Client: The target is a bacterial protein of CAZy family GH39, possibly just one domain of it.

Target sequence: MAAHVYLSPYYFSKLFKKYQGIGFNAWVNHQRMVSAKELLCHSDWSIASIARNLGFSQTSYFCKVFRQAYQVTPQAYRQQINARSQTEPF

Starting antibody Fv: VH: EVQLEESGPELVRPGTSVKISCKASGYIFIFNTIGWVKQRPGHGFEWIGDISPLDGMITNNEKFRGKAILTADTSSSTAYMQLSSLTSEDSAVYFCARGNKELLGKDYWGQGTSVTVSS VL: DIVLTQAAFSNPVTLGASASISCRSSKSLLDSDGITYLYWYLQKPGQSPQLLIYQASNRASGAPDRFSGSGSGTDFTLRISRVEAEDVGVYYCAQNLDLPVTFGGGTKLEIK

Computed backbone of the complex, before any changes:
Amino acid sequence: MAAHVYLSPYYFSKLFKKYQGIGFNAWVNHQRMVSAKELLCHSDWSIASIARNLGFSQTSYFCKVFRQAYQVTPQAYRQQINARSQTEPF
Amino acid sequence: EVQLEESGPELVRPGTSVKISCKASGYIFIFNTIGWVKQRPGHGFEWIGDISPLDGMITNNEKFRGKAILTADTSSSTAYMQLSSLTSEDSAVYFCARGNKELLGKDYWGQGTSVTVSS
Amino acid sequence: DIVLTQAAFSNPVTLGASASISCRSSKSLLDSDGITYLYWYLQKPGQSPQLLIYQASNRASGAPDRFSGSGSGTDFTLRISRVEAEDVGVYYCAQNLDLPVTFGGGTKLEIK
């Protein structure tokens, strides 16, 4: 959502927290997780490369945030998706 | 005050479909997953799958792929599970449960929806 | 799939005594992040499951302090001090280390 409207991070954080009941950093991390899912599905980038691209200085922290969002590790998710591509052409 | 309210009992015929709802309240719906779990005697609990309402991402038990279709409607804070091609083996109690992002496990459960498949 | 094994029945206990329920995993549930992904649930008669213990040893919100979890790797124990009548039900362990998420077969607590 932030990708469609660019406001100052500090103004956006205040307005977003009031409206959604969460902090700006928590919202940004959720948007990064949406992007992470897309990269896991549609690229062959390593987990470390995905984390770095999304602004995480440590891959382990990226994996923690991803697991909090989806209840599954990035690797396990990618493995499940890859298995379906091999057994389900569509 | 977290609550998950499932739709009522279903008595259905083999070969048909059924759609169970799970309405969530008391927390931010899009930031926690909703999981579905099947319970029947002799088989204990079987995890069916999880859905993230944020973007619709699904992780499921391959045993139930094709049997169960998970969806979520953020405008109503409701998750759904549709079971297709019903057989007597689908007769069970189905629970929805919130995947807590901090605990990385299911902390609040719906009351359960009984599905009975009868010829 | 990770198999979790529980005995179907606990040893019967008198009210006010301690009880222990065991869960054995086919694979270590300790992950590289230092967290053990083992969960304990109670399902009372006619009710949905309630979370008692998360990540092997942490008491969930709303769980009485007489419940405690312990264990390492593959062997886990739920202990109930001072068993009360409302503790009757089936206790399940569950793991969220690997897909698919799996549950133990459940242990019914019996009071003599």

Consultant: Every structure and binding effect I describe comes from computed predictions, not laboratory measurement.

Client: Numbering sequentially along each chain, the first round makes heavy F31W and G105T. What happens?

Consultant: The pair is predicted to bind better and is carried forward. In CDR-H1, heavy F31 rests against target I22 and H30, whereas the larger tryptophan meets target A26. Heavy 105, in CDR-H3, only grazes target Q71 either way, and heavy E62 gains a hydrogen bond to target Q80. This round cannot divide the credit between the substitutions.

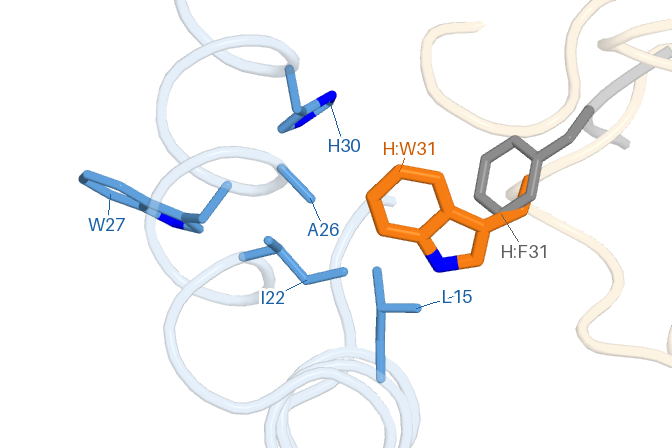
Heavy F31W near target I22, A26, W27 and H30, with the old side chain gray, the new one orange and target residues blue. Here and below, any dashes link polar atoms that lie close in one sampled model; a bond that most other predictions lack is treated as absent in the text.

Client: What about heavy L54G with D55T, in CDR-H2?

Consultant: Predicted affinity decreases, so neither is kept. Glycine gives up most of the leucine's contact with target H30. Threonine retains the hydrogen bond to target Y70, but a backbone hydrogen bond replaces the aspartate's salt bridge to target K37. Lost packing, lost charge pairing or both could be responsible.

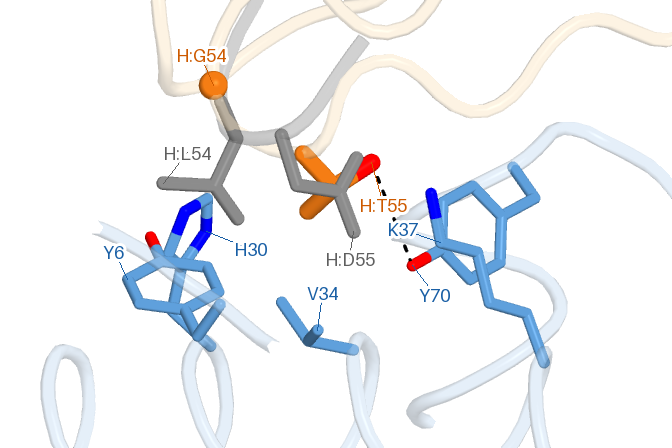
Heavy L54G and D55T near target H30, V34, K37 and Y70, with the old binder laid onto the new pose.

Client: And heavy N100D, in CDR-H3?

Consultant: It ranks lower and is dropped. Both residues make a backbone hydrogen bond to target Q71, so the contacts don't explain the loss. Since the shapes are nearly identical, the added negative charge is a plausible cause.

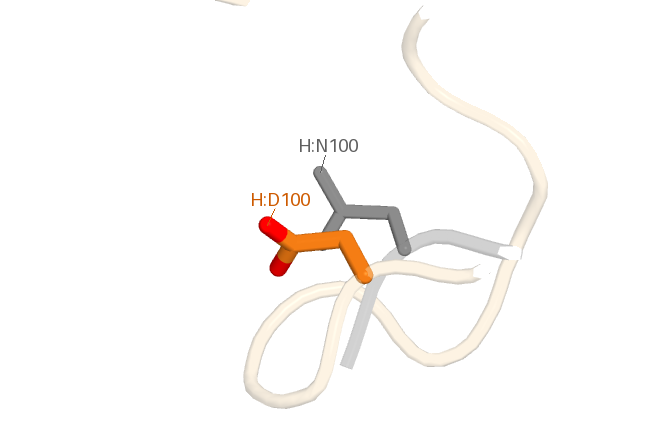
Heavy N100D, with no target residue close enough to be drawn.

Client: How does heavy L54Y fare?

Consultant: Predicted binding is stronger, and the tyrosine stays. Where leucine touches just target H30, the ring lies against target L7, W27, H30, Q31 and V34 and forms a hydrogen bond with that glutamine. Heavy I30 and W31 also gain contact with target W27. A broad aromatic side chain seems to cover this helical surface more fully.

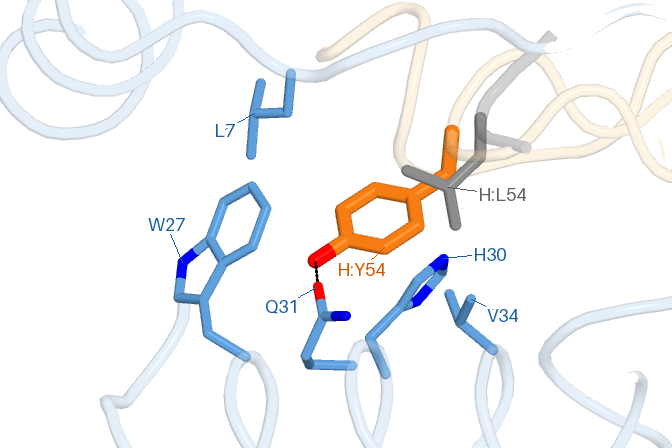
Heavy L54Y beside target L7, W27, H30, Q31 and V34.

Client: The next round combines heavy K101R, L104I and K106N with light L97A.

Consultant: The set comes out ahead in the prediction, and all four join the best design so far. Heavy R101 keeps the lysine's contact with target Q68, and its guanidinium group can reach farther: a hydrogen bond to target H30 appears. Heavy I30 also gains a backbone hydrogen bond to that histidine.

Heavy I104 sits against target R67 and Q68 as leucine does. Before and after, heavy 106 has no lasting contact and light 97 only brushes target R67. The new bonds may explain the gain, but no substitution can claim it alone.

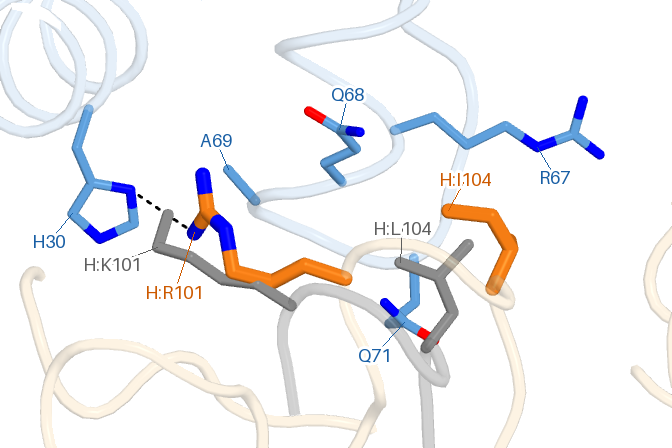
Heavy K101R and L104I near target H30, R67, Q68 and Q71.

Client: What follows from heavy D55W with R101V?

Consultant: This is predicted to bind far worse and is discarded. The complex has no reliable placement, so I can't describe new contacts. The substitutions remove the aspartate that bonds to target K37 and Y70 and the arginine that bonds to target H30. Nonpolar replacements probably suit these partners poorly, and tryptophan may also be too bulky.

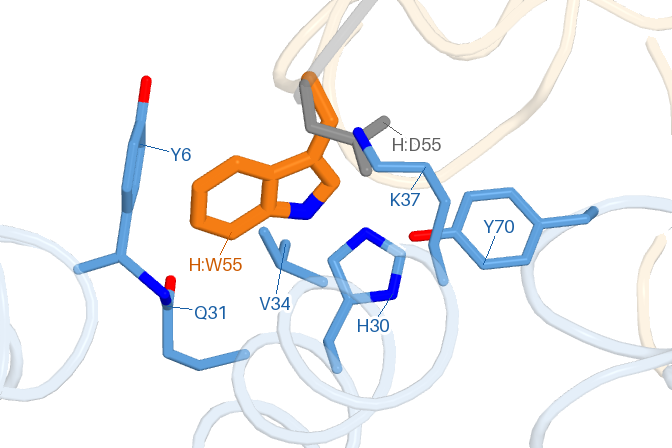
Heavy D55W near target V34, K37 and Y70, with the variant laid onto the earlier design's pose.

Client: What does heavy W31L do?

Consultant: Predicted affinity falls, so tryptophan remains. In the best design so far it spans target I22, A26, W27 and H30, while leucine reaches only I22 and H30. Heavy I28 also loses contact with target W27, and heavy I30 loses its backbone bond to target H30. The large ring may help seat the whole loop.

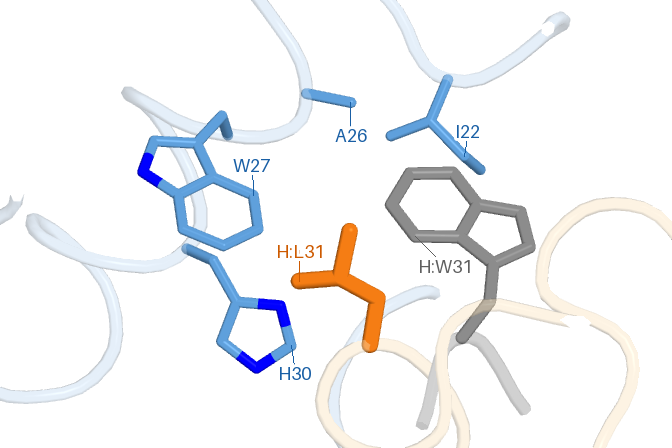
Heavy W31L beside target I22, A26, W27 and H30.

Client: And light A97L, restoring the starting residue in CDR-L3?

Consultant: The prediction is essentially unchanged, and alanine stays. Leucine turns a glancing contact with target R67 into a backbone hydrogen bond, without evident benefit. This suggests that light L97A contributes little to the earlier combined gain.

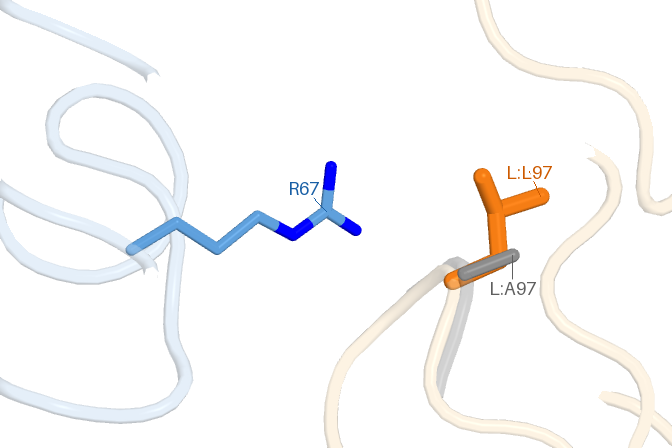
Light A97L beside target R67.

Client: How about heavy N100E?

Consultant: It ranks far lower and is set aside. The backbone bond to target Q71 survives, but the binder shifts. Heavy I28 loses its contact with target W27, and the hydrogen bonds from heavy I30 to target H30 and from heavy E62 to target Q80 disappear. Both acidic replacements fall behind asparagine, which suggests that negative charge is unwelcome here, with glutamate's extra length perhaps adding strain.

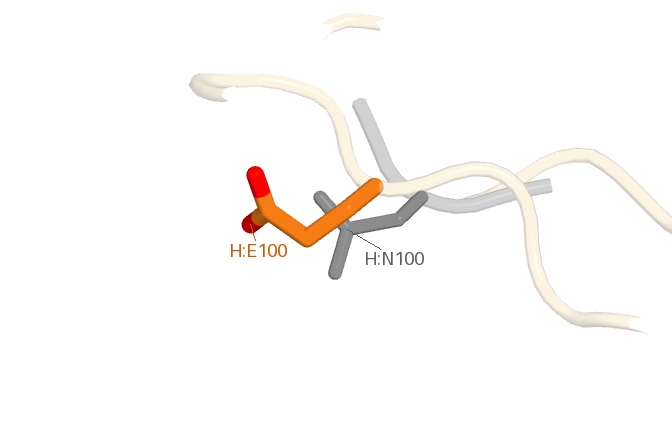
Heavy N100E, with no target residue near enough to appear.

Client: What happens with light D31T and L99I?

Consultant: Predicted binding is about level, so the best design so far stands. In CDR-L1, threonine gives up the aspartate's salt bridge to target R67. In CDR-L3, isoleucine keeps the leucine's contacts with target V72 and A76 and adds Q80. The effects might cancel, or both might be small, as light D33 also pairs with that arginine.

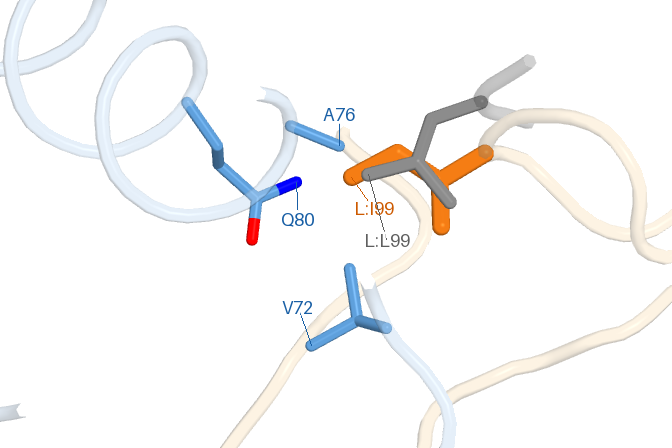
Light L99I beside target V72, A76 and Q80.

Client: And heavy Y54F?

Consultant: It ranks about the same, and tyrosine is retained. Phenylalanine lacks the hydroxyl and loses the hydrogen bond to target Q31, yet still lies against target W27, H30, Q31 and V34. I infer that the ring accounts for most of tyrosine's advantage over leucine.

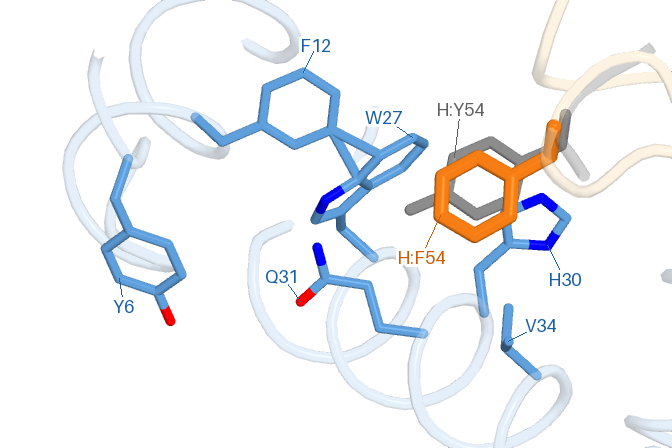
Heavy Y54F beside target W27, H30, Q31 and V34.

Client: What about heavy W31F, the starting residue there?

Consultant: It comes out behind in the prediction and is not adopted. Phenylalanine touches target I22, W27 and H30 but misses A26. Heavy I28 and I30 lose contact with target W27, and heavy I30 loses its backbone bond to target H30. With leucine also behind, tryptophan's size seems to matter beyond simply being hydrophobic or aromatic.

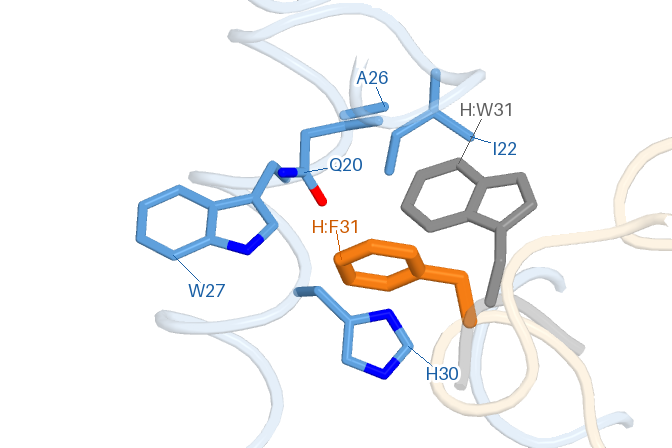
Heavy W31F near target I22, A26, W27 and H30.

Client: Another round brings heavy Y54D, R101Y and T105S together with light Y37S.

Consultant: Predicted binding is much weaker, and none is kept. No dependable pose emerges. The set removes the heavy 54 ring from the target helix, the arginine bonded to target H30, and the light Y37 that packs against and hydrogen-bonds to target R67. Heavy T105 has a backbone bond to target Q71, which serine could in principle preserve. Losing several supports at once is a likely cause, but their shares are unknown.

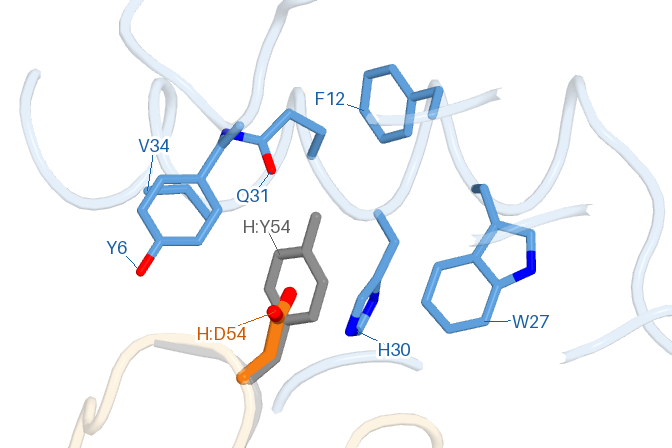
Heavy Y54D near target W27, H30, Q31 and V34, with the variant laid onto the earlier design's pose.

Client: What does heavy G99E do?

Consultant: Predicted affinity drops sharply, leaving glycine in place. This CDR-H3 glycine makes only marginal contact with target Q71, yet with glutamate the binder cannot be placed with confidence. There may be no room for a long, charged side chain, or the loop may need glycine's backbone freedom.

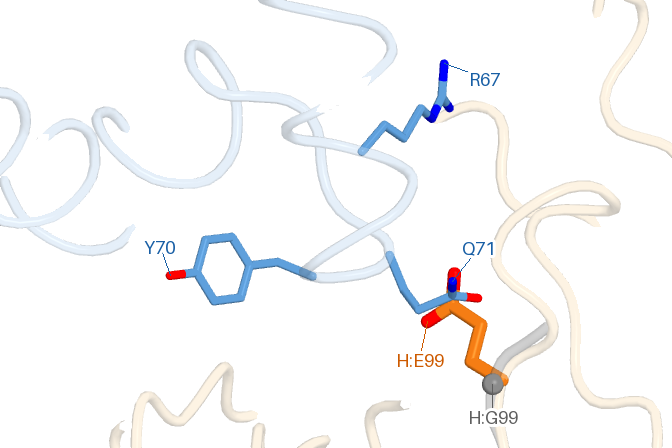
Heavy G99E near target R67, Y70 and Q71, with the variant laid onto the earlier design's pose.

Client: And heavy T33D, S52T, D55F and G99V together?

Consultant: The combination ranks far lower, with no trustworthy pose, and is left behind. The original heavy T33, S52 and D55 all sit against target Y70, and heavy T33 and G99 adjoin target Q71. Adding charge and bulk may disrupt that fit, and phenylalanine cannot form the salt bridge to target K37. No single substitution can be blamed.

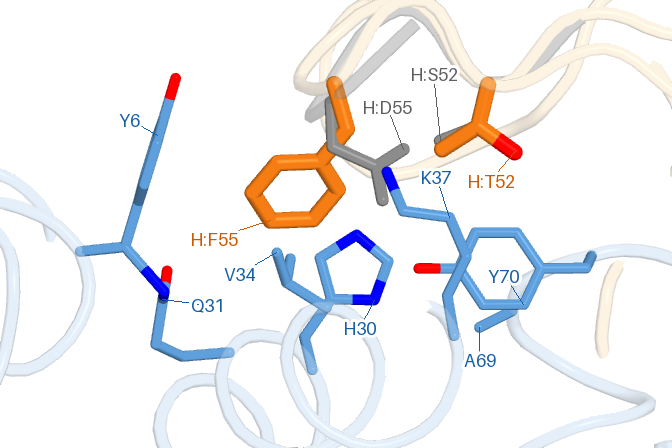
Heavy S52T and D55F near target V34, K37 and Y70, with the variant laid onto the earlier design's pose.

Client: Which design is best overall?

Consultant: The one from round five, carrying heavy F31W, L54Y, K101R, L104I, G105T and K106N with light L97A. It is predicted to bind far better than the start, with a confidently modelled interface.

Its sequence: VH: EVQLEESGPELVRPGTSVKISCKASGYIFIWNTIGWVKQRPGHGFEWIGDISPYDGMITNNEKFRGKAILTADTSSSTAYMQLSSLTSEDSAVYFCARGNRELITNDYWGQGTSVTVSS VL: DIVLTQAAFSNPVTLGASASISCRSSKSLLDSDGITYLYWYLQKPGQSPQLLIYQASNRASGAPDRFSGSGSGTDFTLRISRVEAEDVGVYYCAQNADLPVTFGGGTKLEIK

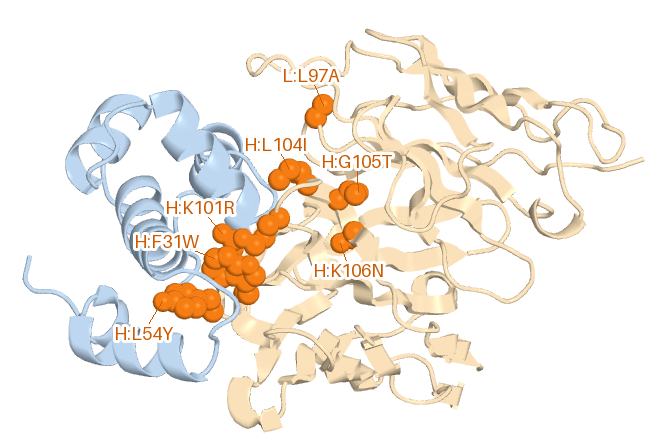
The whole final complex, with the target pale blue, the binder pale orange and side chains that differ from the start as orange spheres.

Client: So what does this target want from a binder?

Consultant: The predictions favor large aromatic side chains against the target surface from I22 to V34: tryptophan at heavy 31, and tyrosine or phenylalanine at heavy 54. Near target Q71, they favor glycine at heavy 99 and neutral asparagine at heavy 100.

Less directly, they support aspartate at heavy 55 for target K37 and Y70, arginine at heavy 101 for target H30, and small polar residues at heavy 33 and 52. In the modelled interface, light D31, D33 and Y37 surround target R67, though light D31 may be dispensable. Heavy framework residues N60 and E62 bond to target Q80 and R84, and an aliphatic residue at light 99 covers target V72 and A76.

The predictions argue against smaller residues at heavy 31, acidic ones at heavy 99 or 100, and combinations that replace heavy D55 or strip the ring from heavy 54.